The target is the bacterial UPF0235 protein DDW17_04230, or possibly one domain of it. Its site spans several strands, a loop and a neighbouring helix, and the binder is a nanobody.

Target sequence: MVKIALKVITNAKKREIKMEGSSLKIKLISSPGEGKANQELVNFLSSMFGVKKSEIKIIRGEKERKKLLSLPLDEEVFRRIIEKIQRLQ

Starting nanobody: QVQLQESGGGLVQAGGSLRLSCAASGRTSSIAAMGWFRQAPGKEREFVATIWWSDGSTYYTDSVKGRFTISRDNAKNTVYLQMNSLKPDDTAVYYCAASSVIGFGEEPFEFEAYWGQGTQVTVSS

Co-folded model of the target and the binder:
């Protein structure tokens, strides 16, 4: 399990994971609020990292852009996947 | 509880170098990341660099890339900031921070952070 601090951007034109400046941003298509963006976030991370949706937890920031998440991965595995995603874009 | 003690600040001429140290004590086993921030007079505190404690991965703000290097000594629970090619714009109070979570920039230190008292770096022209 790894705890990760990141930022979510809603109302994007497409879903993507991107380093912008010194920040990891998760861009989602959903509008903010009503849990839709959080459900899209969990679905997107499950797909991108190959982990079960039920094992992804939003620890803090459920209603905020800045979120603290728990993922069922080692730090090293998480880092490798992010690096791969950044190379493909 | 984590306590942080910075050292190594001072006065240096432009083009010079300084090495900052920050020693962590207390419940250091909870540290997942350490980092450096700086605050110039009249400005907001800004992120400088972070290092992941487990594997040594590093991330920097753009303005210091290629000039500053963050490193760690796990045995001493200490993080360093080697600052080369210093410019007057680098003048600031430099703060050490520690967090129980990882991230790629300032975000871990916005959620869960311990802070040092700061060390002054002054770069003269």
């Amino acid at each position: 399990m790894v705890k990760i601090a990141l930022k979510v951007i809603t109302n994007a034109k497409k879903r993507e994971i991107k380093m912008e400046g010194s920040s990891l941003k998760i861009k989602l298509i959903s509008s903010p609020g009503e849990g839709k963006a959080n459900q899209e976030l969990v679905n997107f991370l499950s797909s991108m990292f190959g982990v079960k949706k039920s094992e992804i937890k939003i620890i803090r920031g459920e209603k905020e852009r800045k979120k603290l998440l728990s993922l069922p991965l080692d730090e090293e595995v998480f880092r490798r996947i992010i690096e791969k995603i950044q190379r493909l874009q | 509880q984590v306590q942080l003690q910075e050292s190594g600040g001072g006065l240096v001429q432009a083009g010079g170098s300084l090495r900052l140290s920050c020693a962590a004590s207390g419940r250091t086993s909870s540290i997942a990341a350490m980092g450096w921030f700086r605050q110039a007079p009249g400005k907001e505190r800004e992120f400088v660099a972070t290092i992941w404690w487990s594997d040594g991965s590093t991330y920097y703000t753009d303005s210091v890339k290629g000039r500053f290097t963050i490193s760690r000594d796990n045995a001493k629970n200490t993080v360093y900031l080697q600052m080369n090619s210093l410019k007057p714009d680098d003048t600031a109070v430099y703060y050490c921070a520690a967090s129980s979570v990882i991230g790629f920039g300032e975000e871990p230190f916005e959620f869960e952070a311990y802070w040092g008292q700061g060390t002054q770096v002054t770069v003269s022209s």

Numbering is sequential along each chain rather than following an antibody scheme. The target's strands present K3, K7, R60, K66 and K67 beside nonpolar A5 and L68, its loop holds S22, and its helix carries E75, F78, R79 and I82. The nanobody meets them mainly through CDR3, with help from CDR2.

All structures and binding outcomes here are computed predictions, and none has been measured. Each trial alters the reference, meaning the best design so far.

## Trial 1: position 107

In CDR3, E107 touches target A5, pairs with K7 and hydrogen-bonds to S23. Is E107->D predicted to impair binding?

No, it improves predicted binding and enters the reference. D107 keeps the K7 and S23 bonds and adds a hydrogen bond to the target's L24 backbone. The shorter side chain probably positions its carboxylate better, although binder P108 loses contact with A5.

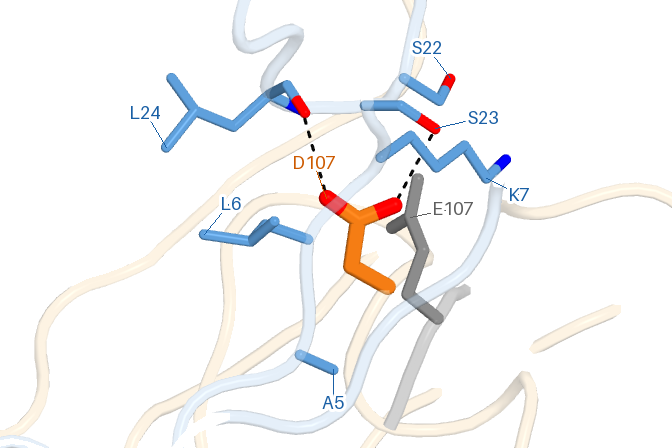
E107->D near target K7, S23 and L24, with the old side chain gray, the new one orange and target residues blue. Throughout, dashed lines are the polar contacts of just the one model drawn; the text goes by what most predictions agree on, which may be fewer bonds.

## Trial 2: positions 111 and 112

In CDR3, F111 lies against target A5, R60, K66, K67 and L68, while E112 pairs with R60. Is F111->E/E112->R expected to increase affinity?

No; a large decrease is expected, and no reliable complex emerges. Losing a nonpolar ring and placing arginine near R60 could both hurt, but their effects cannot be separated.

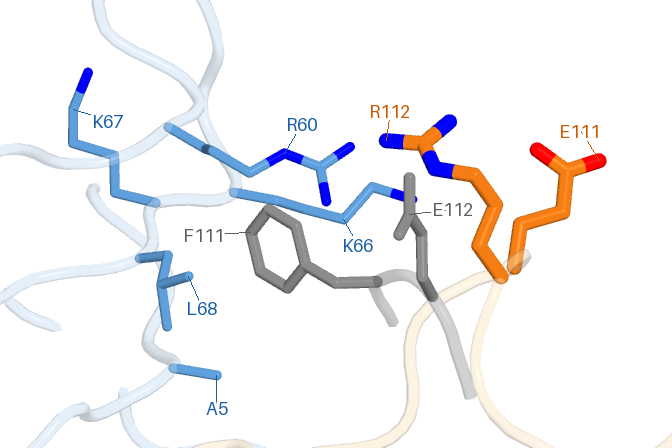
F111->E/E112->R overlaid on the reference pose near target R60, K66 and L68.

## Trial 3: positions 105 and 111

CDR3's G105 only grazes target M19 and S22, while F111 covers the patch around A5 and L68. Where does G105->W/F111->S stand relative to the reference in predicted binding?

Far behind. The binder shifts, with W105 landing on target A5, K66 and K67 and S111 resting only on L68. Binder F104 leaves M19 and L24, suggesting that the pair disturbs the loop's fit.

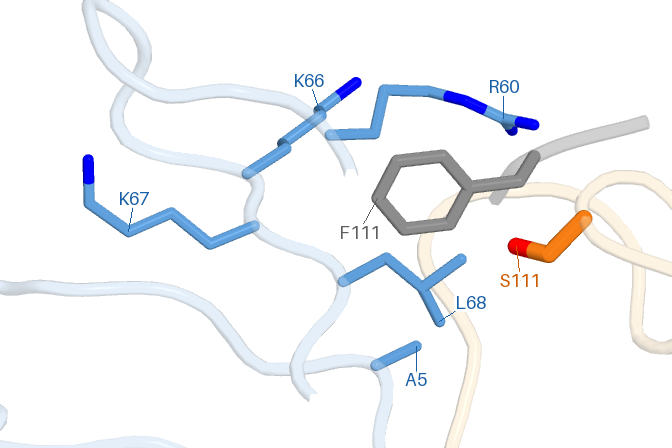
F111->S near target A5, K66 and L68.

## Trial 4: position 107

Binder D107 bonds with target K7, S23 and the L24 backbone. If the binder carried D107->S, would its predicted binding get stronger?

No, it would weaken instead. S107 merely touches A5. Serine is uncharged and probably too short to maintain the polar network.

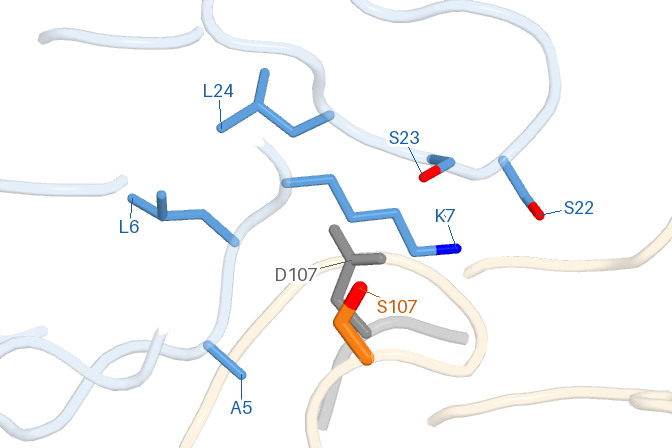
D107->S near target K7, S23 and L24.

## Trial 5: positions 107 and 111

Binder D107 engages target K7, S23 and L24, and F111 covers the A5 and L68 patch. Does D107->E/F111->V impair modelled binding?

Yes, severely. E107 lacks the K7 salt bridge and L24 bond, and V111 offers only a backbone hydrogen bond to R60. Undoing the earlier gain and shrinking a packing residue probably both contribute.

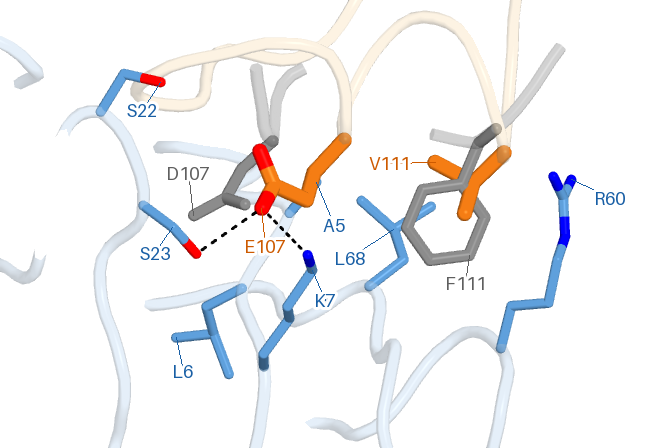
D107->E/F111->V near target A5, K7, S23 and R60.

## Trial 6: position 105

Binder G105 brushes target M19 and S22. Is G105->A expected to increase affinity?

No; a decrease is expected. A105 hardly reaches S22, binder F104 loses target F78, and D107 loses its bonds to K7 and S23. Glycine may allow a backbone shape that positions both neighbours.

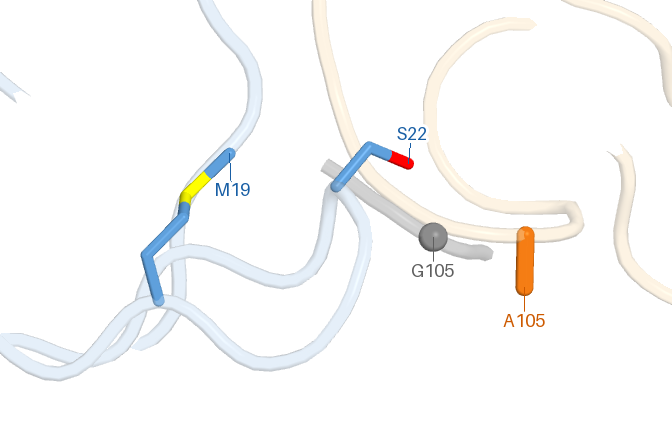
G105->A near target M19 and S22.

## Trial 7: positions 59 and 104

CDR2's Y59 skims target R79, while CDR3's F104 nestles among M19, L24, F78 and I82. Where does Y59->H/F104->R rank in predicted binding?

Far behind the reference, without a dependable pose. A charge in that hydrophobic pocket is a plausible cause, though H59 may contribute.

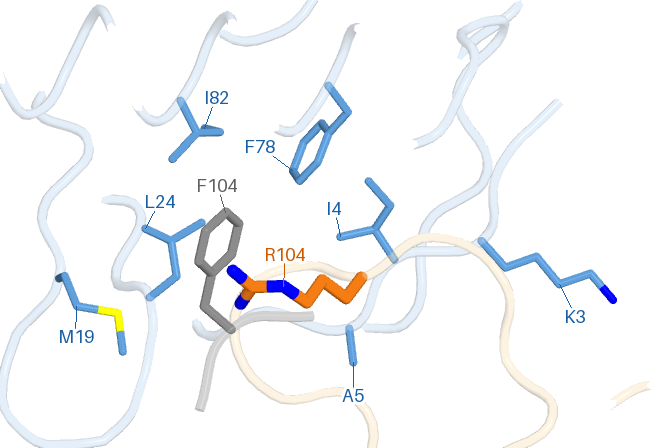
F104->R overlaid on the reference pose near target M19, L24, F78 and I82.

## Trial 8: positions 59 and 111

Binder Y59 has little contact with target R79, whereas F111 rests on A5, R60 and K66 through L68. With Y59->N/F111->Y, would modelled binding get stronger?

No, it would weaken. N59 grazes S22, while Y111 keeps much of the packing and hydrogen-bonds to the K66 and K67 backbone. These contacts do not explain the loss, which could come from either substitution.

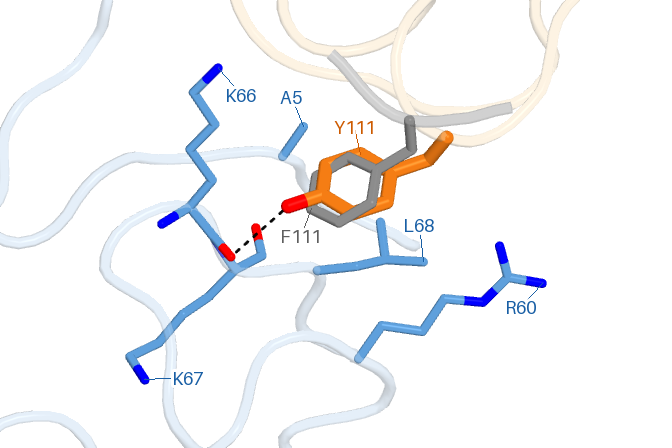
F111->Y near target A5, K66, K67 and L68.

## Trial 9: position 102

CDR3's I102 touches target V2, I4 and E75, and its backbone pairs with those of K3 and A5. Is I102->V predicted to impair binding?

No; predicted binding is left about the same, and the reference keeps isoleucine. V102 retains these contacts and also touches F78. Both side chains are nonpolar and beta-branched, which likely suits this strand-like pairing.

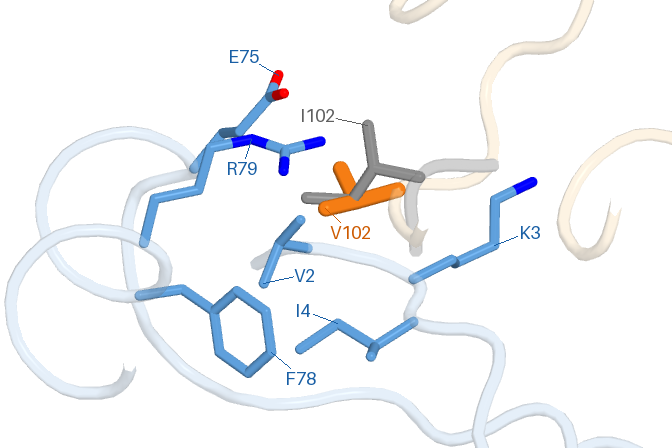
I102->V near target V2, I4, E75 and F78.

## Trial 10: position 105

Binder G105 sits lightly beside target M19 and S22. Is G105->P expected to increase affinity?

No; a steep decrease is expected, and the binder cannot be placed reliably. Proline restricts the backbone and lacks an amide hydrogen. As with alanine, the loop seems to miss glycine's freedom.

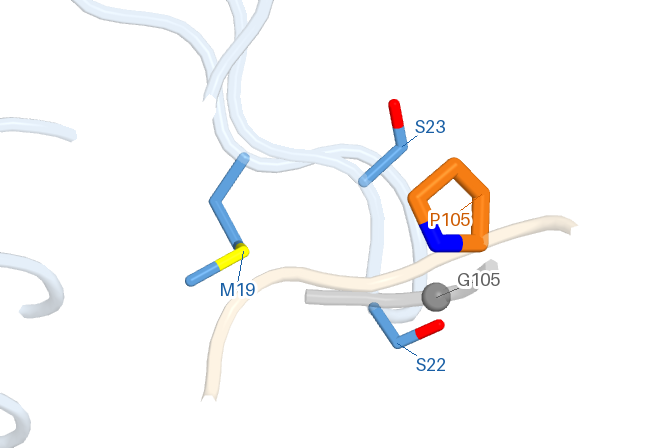
G105->P near target M19, S22 and S23.

## Trial 11: position 104

Binder F104 occupies the pocket of target M19, L24, F78 and I82. Where does F104->P stand in predicted binding?

Far behind the reference, with no credible docked arrangement. Proline probably leaves the pocket underfilled and may also distort the loop.

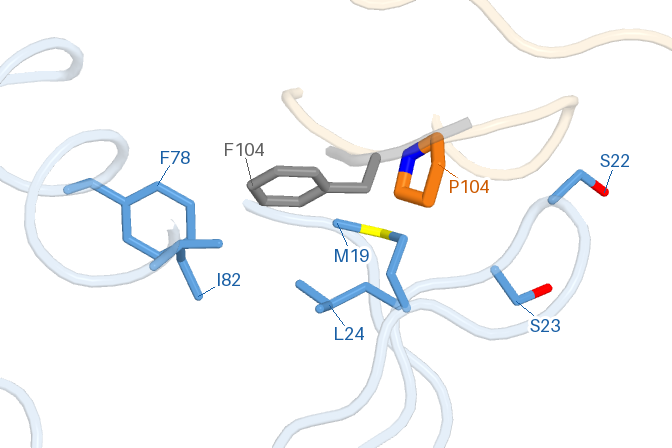
F104->P near target M19, L24, F78 and I82.

## Trial 12: position 111

Binder F111 spreads across target A5, R60, K66, K67 and L68. If the binder carried F111->L, would its predicted binding get stronger?

Yes, it would, and L111 joins D107 in the reference. Leucine touches only K66, K67 and L68, and D107 loses its K7 salt bridge, so the contacts do not explain the gain. Leucine may simply fit more comfortably than a ring.

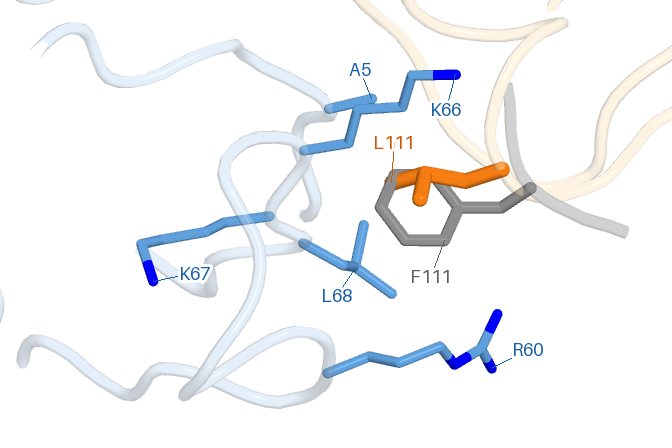
F111->L near target K66, K67 and L68.

## Trial 13: position 110

CDR3's E110 forms salt bridges with target K7 and K66. Does E110->D impair computed binding?

Yes, heavily, and no trustworthy pose remains. The charge is unchanged, so glutamate's extra length is probably needed to reach the lysines.

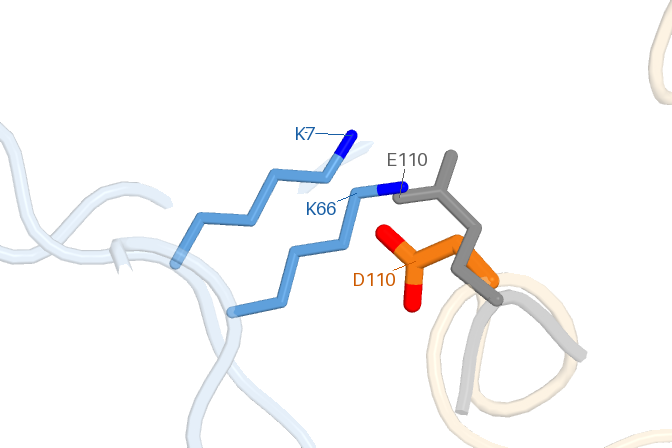
E110->D overlaid on the reference pose near target K7 and K66.

## Trial 14: position 110

Binder E110 links target K7 and K66 and leans against the latter. Is E110->R expected to increase affinity?

No; a large decrease is expected, with the binder's placement uncertain. Arginine has length but presumably repels the lysines, so both reach and negative charge appear to matter.

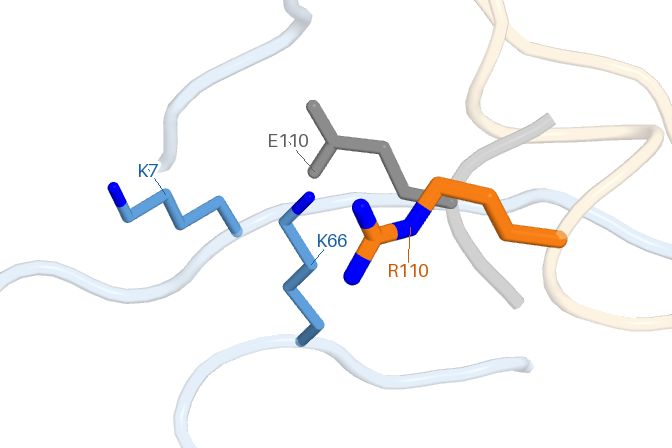
E110->R near target K7 and K66.

## Trial 15: position 106

CDR3's E106 pairs with target K7 and makes a backbone hydrogen bond with S22. How does E106->Y compare with the reference in predicted binding?

It falls far behind and yields no convincing complex. Tyrosine cannot form the salt bridge, and its ring may crowd the target's loop.

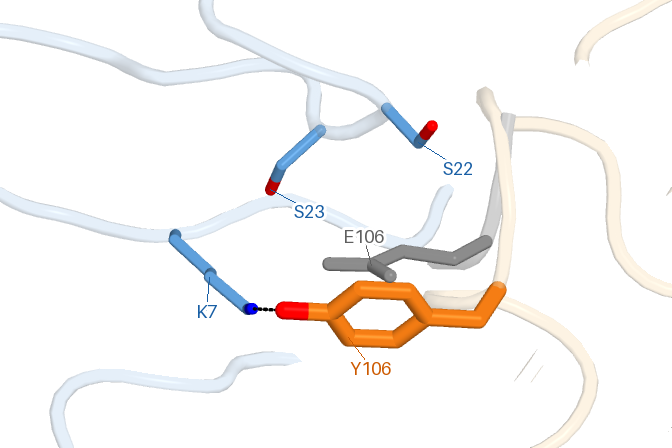
E106->Y near target K7, S22 and S23.

## Trial 16: positions 32 and 52

CDR1's A32 makes no lasting target contact, while CDR2's W52 rests on target E75 and R79. With A32->S/W52->R, would modelled binding get stronger?

Yes, and both substitutions enter the reference. S32 still has no steady contact, and R52 lies against R79 despite their like charges. Binder Y59 gains a hydrogen bond to target S22 and V101 reaches I4, while other contacts, including binder D55's salt bridge to R79, disappear. The interface may settle differently, but neither substitution can be credited alone.

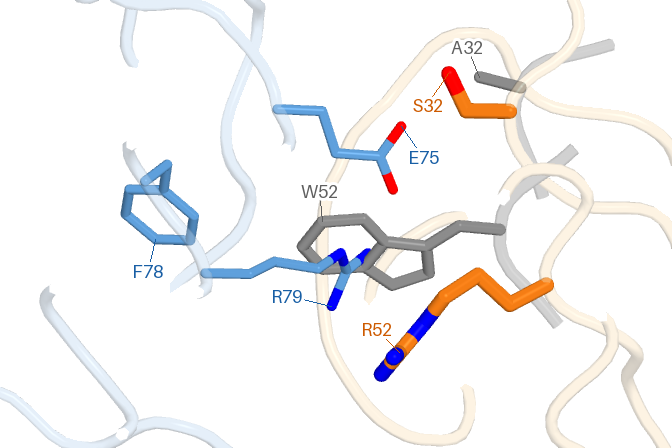
A32->S/W52->R, with target E75, F78 and R79 drawn.

## Trial 17: position 111

Binder L111 lies on target K66 and K67, and its backbone bonds to R60. Is L111->F predicted to impair binding?

Yes, greatly. F111 regains A5 and L68, but binder R52 leaves R79 and Y59 loses its S22 hydrogen bond. The ring may nudge the binder out of its better alignment.

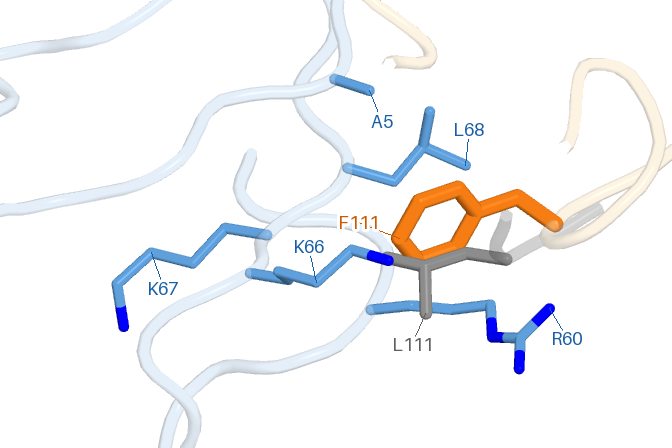
L111->F near target A5, R60, K66 and L68.

## Trial 18: position 103

CDR3's G103 hydrogen-bonds through its backbone to target R79. Is G103->T expected to increase affinity?

No; a large decrease is expected. T103 keeps that bond and binder F104 regains target F78, but Y59 loses S22 and V101 loses K3. A branched side chain may strain the loop here.

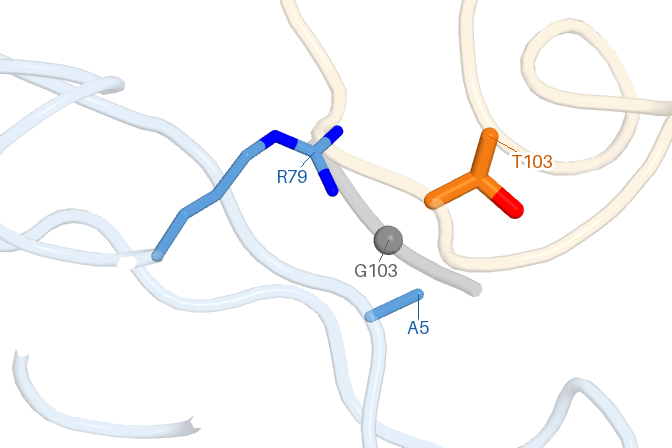
G103->T near target A5 and R79.

## The resulting design

The best design carries A32->S/W52->R/E107->D/F111->L. It is predicted to bind far better than the start, with a confidently modelled interface.

Final nanobody: QVQLQESGGGLVQAGGSLRLSCAASGRTSSISAMGWFRQAPGKEREFVATIRWSDGSTYYTDSVKGRFTISRDNAKNTVYLQMNSLKPDDTAVYYCAASSVIGFGEDPFELEAYWGQGTQVTVSS

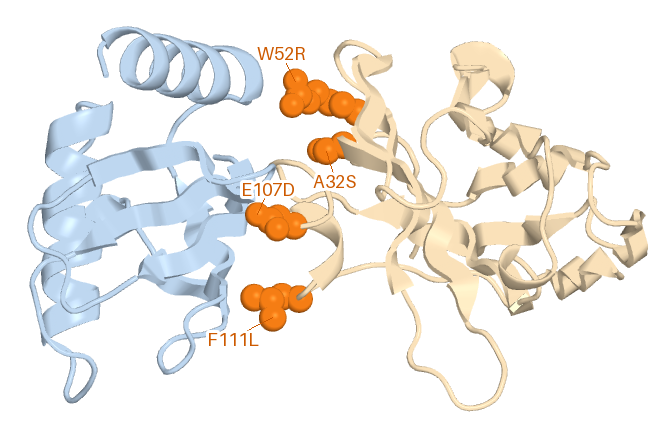
The final complex, with the target pale blue, the binder pale orange and side chains that differ from the start as orange spheres.

## What this target wants

The predictions favor an interface carried by CDR3. Binder position 102 takes isoleucine or valine and pairs with the backbone of target K3 and A5. F104 supplies a large hydrophobic group for the pocket around M19, L24 and I82, with glycines at 103 and 105 on either side.

The target's lysines call for acids of particular lengths: aspartate at binder 107 for K7 and S23, and glutamate at 110 for K7 and K66. Glutamate is also preferred to tyrosine at 106. At 111, leucine does better than phenylalanine despite touching less. Outside CDR3, S32 and R52 are supported only as a pair.

The predictions discourage replacing either glycine, putting proline at 104, removing the negative charge at 106, 107 or 110, and shortening E110.